# Mutating a helical minibinder against an Acetobacteraceae response regulator

The target is a response regulator from Acetobacteraceae, possibly a single domain of the protein. Its site spans a helix near the C-terminus, the preceding strand and neighboring loops. The 86-residue minibinder meets it mainly through its own third helix.

Target sequence: MTPSLPRMLADRSVLIVEDQYLIADELRTLVERLGGRVLGPVGQVAAAIRLLAEEKPDLALLDVNLDGEEVYTVAEALSTAGVPFVFATGYDSWIIDPRFSDTPLLEKPVALPALVAALEELKLS

Starting binder: SKAQTLYYIAKIRRKGEEFYRKGLINDKEFNRLMSVVDEKERLVLASDDPDEMEFYLILVYIEQFKARRFARRRFAAMREAEELLQ

Structure prediction before any mutation:
Amino acid sequence: MTPSLPRMLADRSVLIVEDQYLIADELRTLVERLGGRVLGPVGQVAAAIRLLAEEKPDLALLDVNLDGEEVYTVAEALSTAGVPFVFATGYDSWIIDPRFSDTPLLEKPVALPALVAALEELKLS
Amino acid sequence: SKAQTLYYIAKIRRKGEEFYRKGLINDKEFNRLMSVVDEKERLVLASDDPDEMEFYLILVYIEQFKARRFARRRFAAMREAEELLQ
């Protein structure tokens, strides 16, 4: 019926930056359901930067509320590395630094259809 | 489930209506979003296939992201204009 969904992230690595364990695990589950391999998850900006320096992911999922405005440091590093990414945010929060106004934004809790739509908007492959 | 899918579609409809009322999306952008929302809601109501309903919801989310992108750009432009006046 929708054969592209089960393998959408096949052979792709996905960095997850999220400091809340249960939310990070939920995101991991969604990525793995789409066939992806998870890097991390990591809960701190410094850990995300170190991981990016060691292994370049194919894409990333970033929690907007990770240590406040420091998430934009990770977003800038990903942009410089040419790594596409999607933000995840809490309820009713849709205001993001204007530098990233075209970056897809997911509302937590993240539903699988929303993640798939966001990945389509990233224009992967 | 059907009920859950319809709930998310209704939420997307309400957010689109809010953007429109606030002038963050124009008539063309609003009508494009609502056309997809209306059509997919109808298809979900008529469907007994969970995979079909999930696919329809994905298509609605894709249109929501497009509308939200316009809204975010206009919001940023309005904030920039306010800062120049202060």

All structures and binding effects here are computed predictions, not measurements. Each mutant alters the binder and is compared with the parent sequence, meaning the best design so far.

## Arg72→Lys

Binder Arg72, in helix 3, lies against target Trp94, Ile96 and Ser101 and hydrogen-bonds to the backbone of Phe100 and Thr103. With Arg72→Lys introduced, predicted affinity falls, so arginine stays. Lysine bonds to the target's Ser101 and Thr103 backbone but loses Ile96 and Phe100. Charge is conserved, which suggests that this loop prefers arginine's reach and broad hydrogen-bonding head.

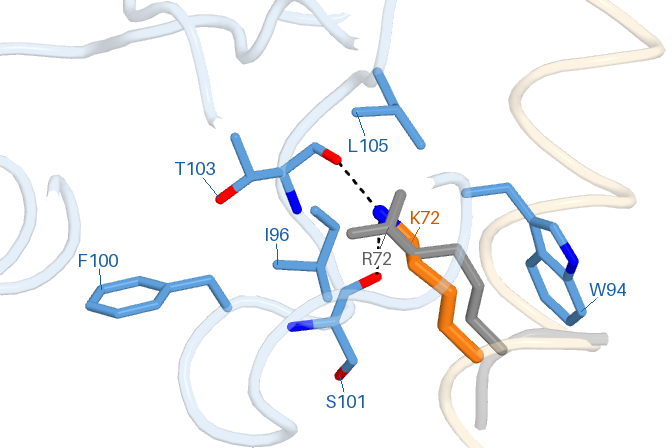
Arg72→Lys near target Trp94, Ser101 and Thr103, with the old side chain gray, the new one orange and target residues blue. Throughout, dashed lines are the polar contacts of just the one model drawn; the text goes by what most predictions agree on, which may be fewer bonds.

## Lys11→Arg

Lys11, in binder helix 1, forms a salt bridge with target Glu107. In terms of predicted binding, Lys11→Arg leaves the binder on par with the parent sequence and is not kept. The bridge persists, and binder Arg68 gains contact with target Trp94. Either positive side chain appears to serve here.

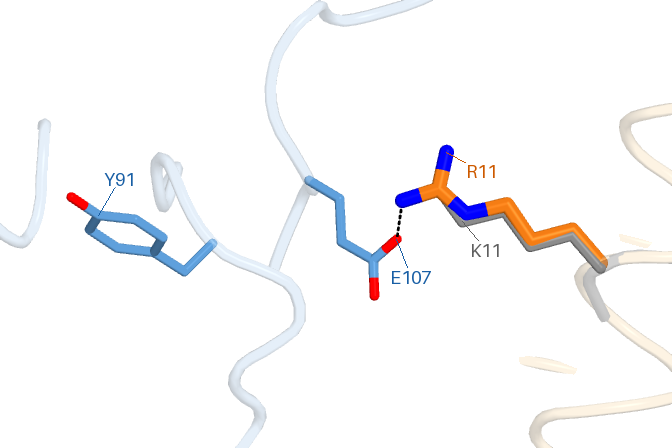
Lys11→Arg with target Tyr91 and Glu107.

## Phe55→Tyr + Ala76→Tyr

Toward opposite ends of binder helix 3, Phe55 touches target Thr2 and Ala76 touches Pro98. The predicted outcome is a gain of affinity, and both mutations enter the parent sequence.

Tyr55 has no lasting target contact, whereas Tyr76 rests against Pro98 and Ser101 and hydrogen-bonds to the Ile96 backbone. Binder Arg68, Ala71 and Arg72 make new contacts with target Trp94, although Arg68 loses its bridge to Glu107 and Arg72 its bond to Phe100. Fuller coverage of the loop may help, but neither mutation is tested alone.

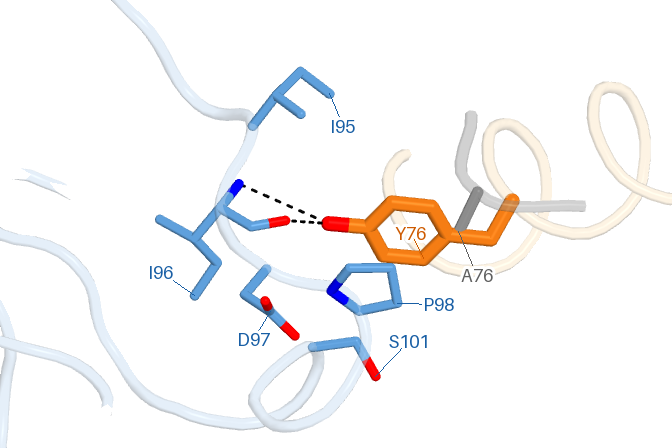
Ala76→Tyr with target Ile96, Pro98 and Ser101.

## Tyr61→Phe

Tyr61, in binder helix 3, sits on Pro113 and Ala114 of the target helix. Versus the parent sequence, Tyr61→Phe is predicted to bind better, and it is carried forward. The ring keeps the same partners, so the contacts alone do not explain the gain. Perhaps this nonpolar patch disfavors a hydroxyl that must shed water without finding a hydrogen bond.

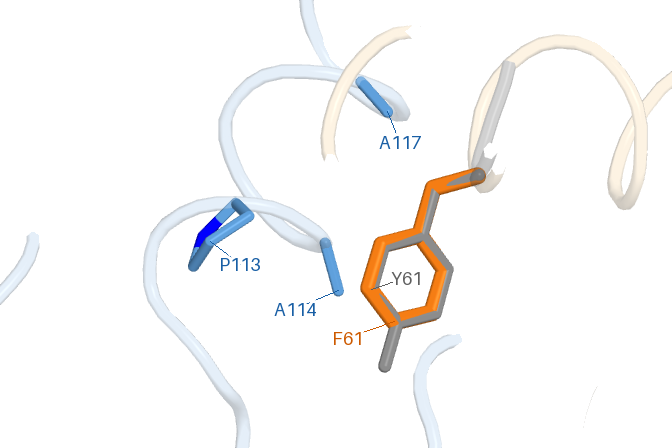
Tyr61→Phe with target Pro113, Ala114 and Ala117.

## Ala71→Trp + Arg72→Tyr

These neighbors in binder helix 3 both touch target Trp94, and Arg72 also bonds to the backbone of Trp94, Ser101 and Thr103. With the pair introduced, modelled affinity drops, and the mutant is discarded.

Trp71 contacts target Trp94, but binder Phe19, Leu24 and Phe75 all lose it. Tyr72 bonds to the target's Ile96 backbone and gives up arginine's hydrogen bonds. Crowding around Trp94 and poorer backbone pairing are both plausible causes.

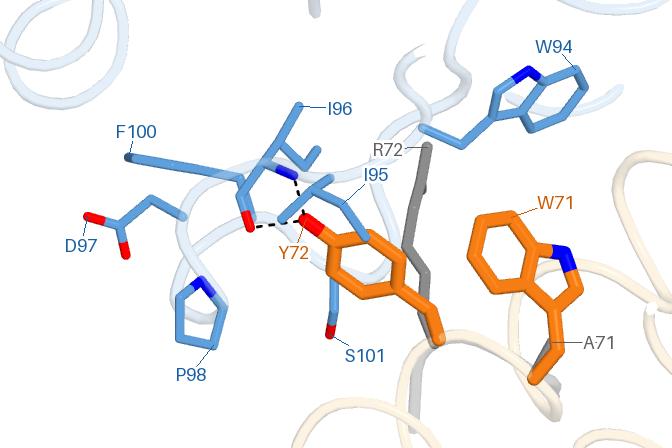
Ala71→Trp + Arg72→Tyr with target Trp94, Ile96 and Ser101.

## Glu54→Arg + Lys66→Ile

In binder helix 3, Glu54 leans on target Pro113, while Lys66 only grazes Glu121. For binding, this pair is predicted to be inferior to the parent sequence, which stands.

Arg54 touches target Leu5 and Pro113 but brings positive charge near Arg33. Ile66 has no stable partner, and binder Ile62 and Arg69 lose their packing against target Glu120 and Asp102, respectively. Charge repulsion may contribute, though the mutations cannot be judged separately.

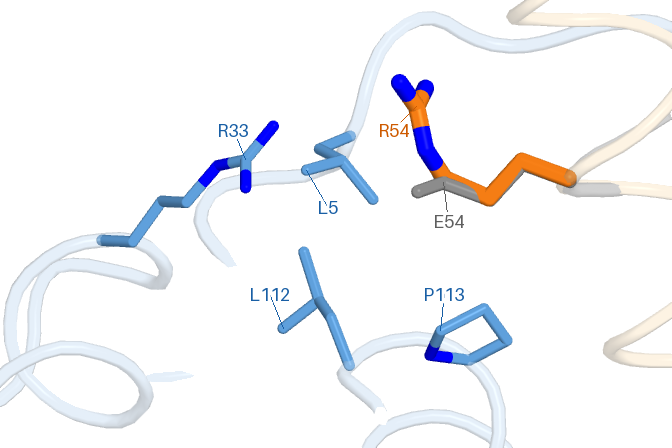
Glu54→Arg with target Leu5, Arg33 and Pro113.

## Gln64→Tyr

Gln64, in binder helix 3, makes no consistent contact with the target. The computed outcome for Gln64→Tyr is a gain of affinity, and the mutant becomes the parent sequence.

Tyr64 hydrogen-bonds to Glu107 on the target strand. Binder Lys15 and Arg68 now form salt bridges with that glutamate, while Lys11 lets go. Binder Glu54 and Ile58 also lose packing against target Pro113 and Ala117, respectively. The longer, stiffer tyrosine probably reaches a carboxylate that glutamine misses, and may help organize the charges around it.

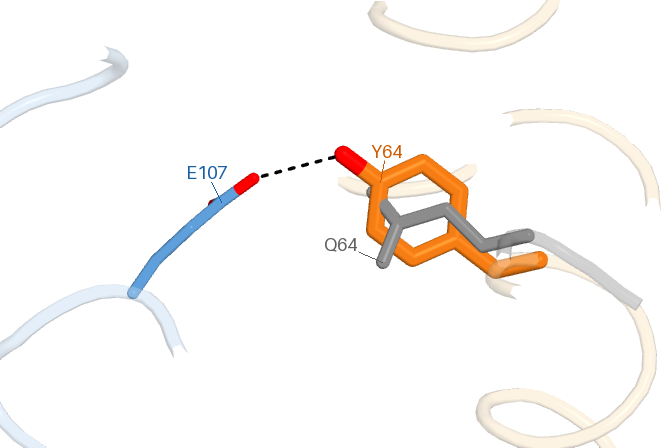
Gln64→Tyr with target Glu107.

## Lys15→Arg

Lys15, in binder helix 1, bridges to target Asp92 and Glu107. Versus the parent sequence, Lys15→Arg is expected to bind about equally well, so lysine remains. Arginine preserves these salt bridges and adds contact with target Trp94. The shared positive charge seems to matter more than the extra surface.

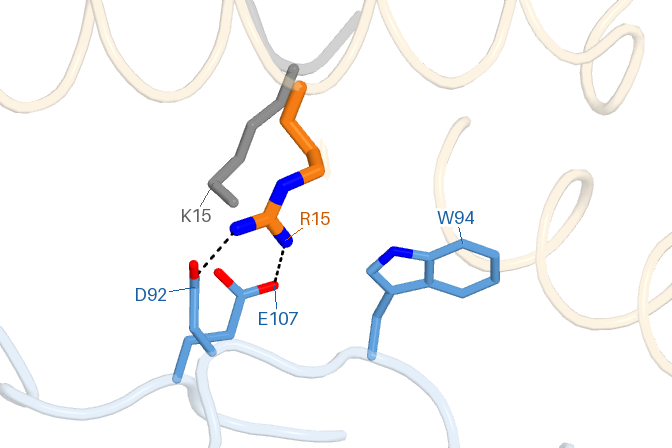
Lys15→Arg with target Asp92, Trp94 and Glu107.

## Phe61→Met + Arg68→Trp

In binder helix 3, Phe61 covers target Pro113 and Ala114. Arg68 lies along target Leu105, bonds to its backbone and pairs with Glu107. With both mutations introduced, predicted affinity falls sharply, and neither is kept.

Met61 retains Ala114 but loses Pro113. Trp68 touches target Trp94, Pro104 and Leu105 without replacing arginine's polar bonds. Binder Tyr64 also loses Glu107, although Lys11 regains it and Glu54 and Ile62 recover some packing. The added contacts apparently cannot offset the disrupted polar network and reduced cover of Pro113, but each mutation's share is unknown.

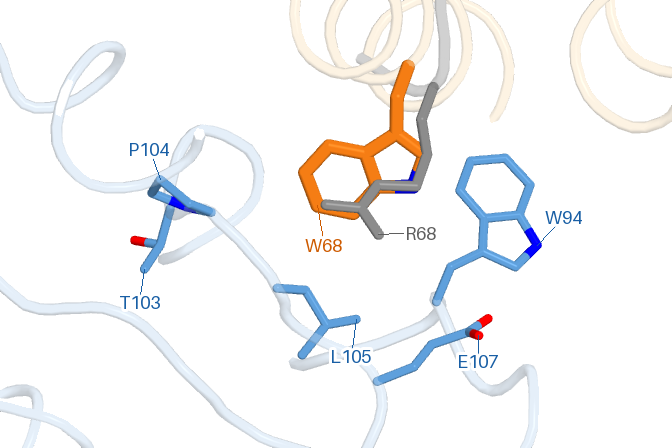
Arg68→Trp with target Trp94, Pro104, Leu105 and Glu107.

## Lys15→Arg + Phe65→Leu

Binder Lys15 pairs with target Asp92 and Glu107, and Phe65, in helix 3, rests on target Ala117 and Ala118. In modelled binding, the mutant is inferior to the parent sequence and is set aside.

Arg15 keeps Glu107 but loses Asp92, while Leu65 touches the same alanines. Since Lys15→Arg alone is neutral, suspicion falls on Phe65→Leu or the combination. Leucine may fill the space above the small alanines less completely than a ring.

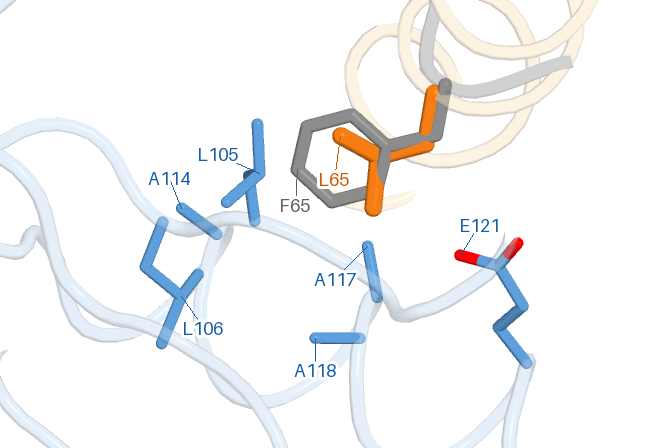
Phe65→Leu with target Leu106, Ala117 and Ala118.

## Leu24→Lys

Leu24, in a binder loop, touches target Trp94. The prediction for Leu24→Lys is essentially no change in affinity, and the parent sequence is retained. Lysine has no persistent target contact. Leucine's contribution thus looks dispensable, perhaps because binder Phe19 and Phe75 also cover the tryptophan.

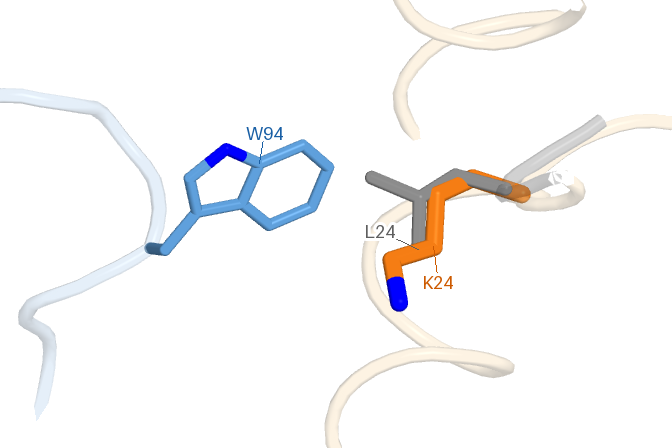
Leu24→Lys with target Trp94.

## Asp51→Thr

Asp51, early in binder helix 3, contacts target Pro3. Versus the parent sequence, Asp51→Thr binds about equally well in the model and is not adopted. Threonine merely brushes the proline, suggesting that this contact with the target's N-terminal tail adds little.

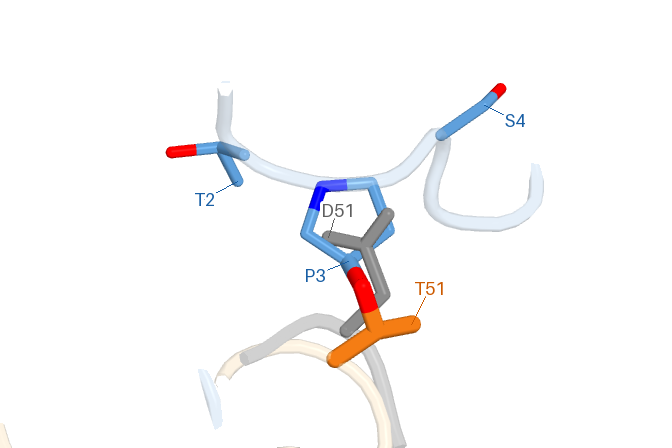
Asp51→Thr with target Thr2, Pro3 and Ser4.

## Asp49→Asn + Glu54→Leu

Binder Asp49 sits in a loop without a regular target partner, and Glu54 now only skims target Leu5, Leu112 and Pro113. With these mutations introduced, predicted affinity holds steady, so neither is carried forward.

Asn49 remains unengaged, while Leu54 settles against target Leu5 and Pro113. Extra nonpolar contact at this edge seems to bring little, at least in this pairing.

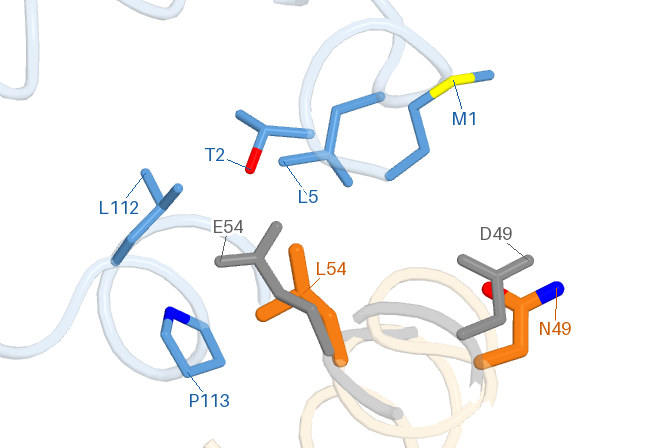
Asp49→Asn + Glu54→Leu with target Leu5, Leu112 and Pro113.

## Lys15→Gly + Phe65→Leu

Binder Lys15 supplies salt bridges to target Asp92 and Glu107, and Phe65 covers Ala117 and Ala118. This pair is predicted to make the binder inferior to the parent sequence and is rejected.

Gly15 offers the target no contact, binder Tyr64 loses its bond to Glu107, and Leu65 stays on the alanines. Both mutants carrying Leu65 fare worse, consistent with a preference for phenylalanine. However, the lost charge and glycine's tendency to loosen helices could also contribute.

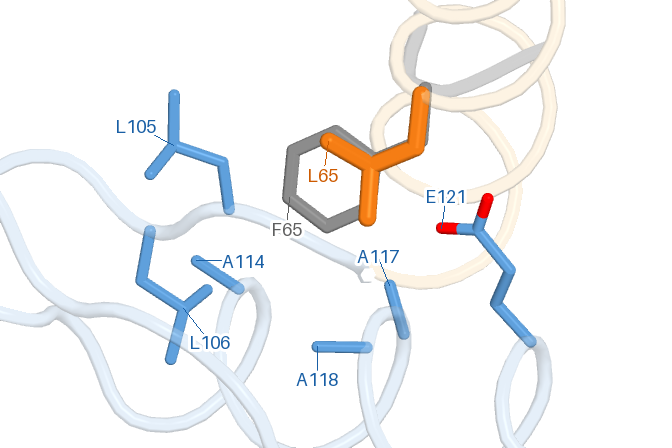
Phe65→Leu with target Ala114, Ala117 and Ala118.

## Tyr8→Pro + Arg73→Lys

Tyr8, in binder helix 1, touches target Ala111, and Arg73, in helix 3, pairs with target Asp102. The computed outcome is no appreciable change in affinity, and the parent sequence stays.

Neither new residue holds a target contact, so these interactions appear peripheral. Proline usually destabilizes helices, however, and a neutral binding prediction does not establish that the fold tolerates it.

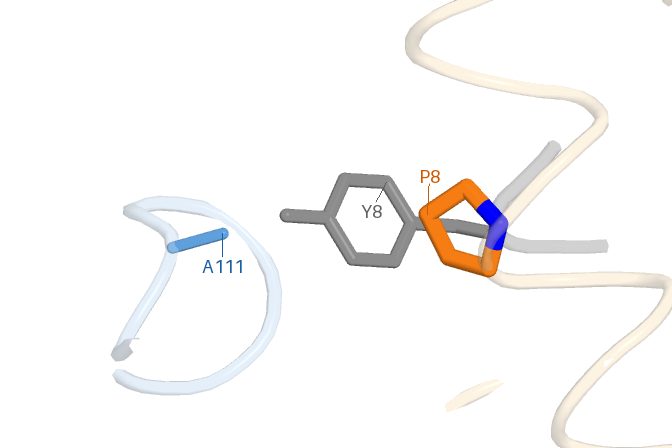
Tyr8→Pro with target Ala111.

## Ile58→Glu

Ile58, in binder helix 3, nestles against target Pro113 and Val116. Versus the parent sequence, Ile58→Glu is predicted to bind worse, so isoleucine stays.

Glutamate touches the same residues but places negative charge near target Glu120. Binder Lys15 loses its bridge to Glu107, while Tyr8 gains a bond to the target's Pro109 backbone and Glu54 packs against Pro113. Repulsion and the cost of pressing a carboxylate onto a nonpolar surface probably outweigh those additions.

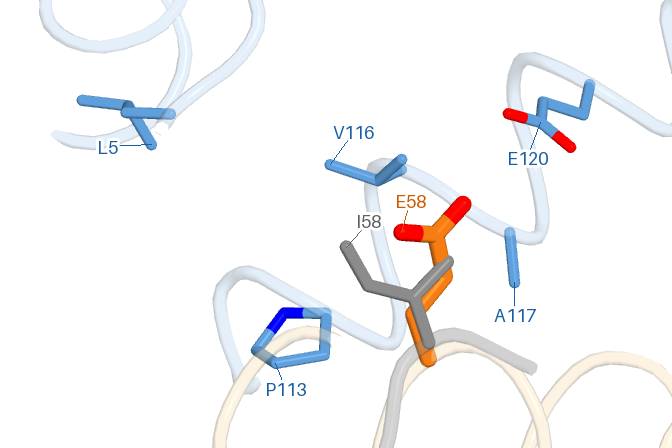
Ile58→Glu with target Pro113, Val116 and Glu120.

## The final design and what the target wants

The best design carries Phe55→Tyr + Tyr61→Phe + Gln64→Tyr + Ala76→Tyr. It is predicted to bind far better than the starting binder, and its interface is modelled with confidence.

Final binder: SKAQTLYYIAKIRRKGEEFYRKGLINDKEFNRLMSVVDEKERLVLASDDPDEMEYYLILVFIEYFKARRFARRRFYAMREAEELLQ

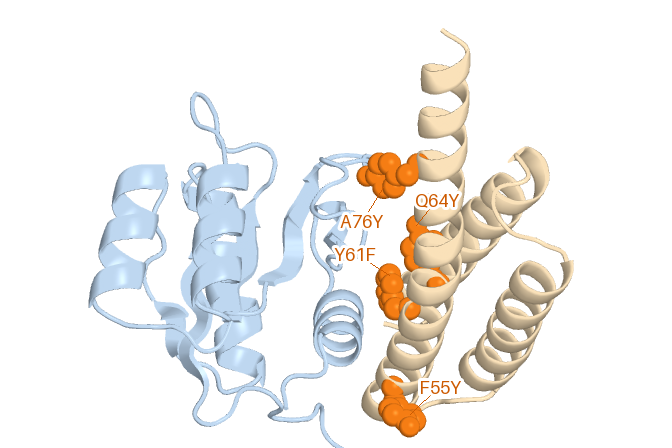
The whole final complex, with the target pale blue, the binder pale orange and side chains that differ from the start as orange spheres.

Along the target helix from Pro113 to Ala118, the predictions favor a nonpolar binder face: isoleucine at 58, phenylalanine at 61 and probably phenylalanine at 65. Around target Glu107, they favor hydrogen-bond donors and positive charge, supplied by binder Tyr64, Arg68 and either lysine or arginine at 15.

At the target loop from Trp94 to Thr103, they favor Arg72 for its backbone hydrogen bonds. Binder Phe19 and Phe75 flank Trp94, and Arg69 pairs with target Asp102 and Glu121, though these positions are untested. Tyr76 fits this loop, but its predicted benefit cannot be separated from that of Tyr55. Binder positions 8, 24, 49, 51 and 73 appear more tolerant.

The predictions argue against an acid at binder position 58, a hydroxyl on the ring at 61 and lysine at 72. Less certainly, since the evidence comes from paired mutations, they disfavor positive charge near target Arg33, added bulk at binder position 71 and aromatic replacements for Arg68 or Arg72.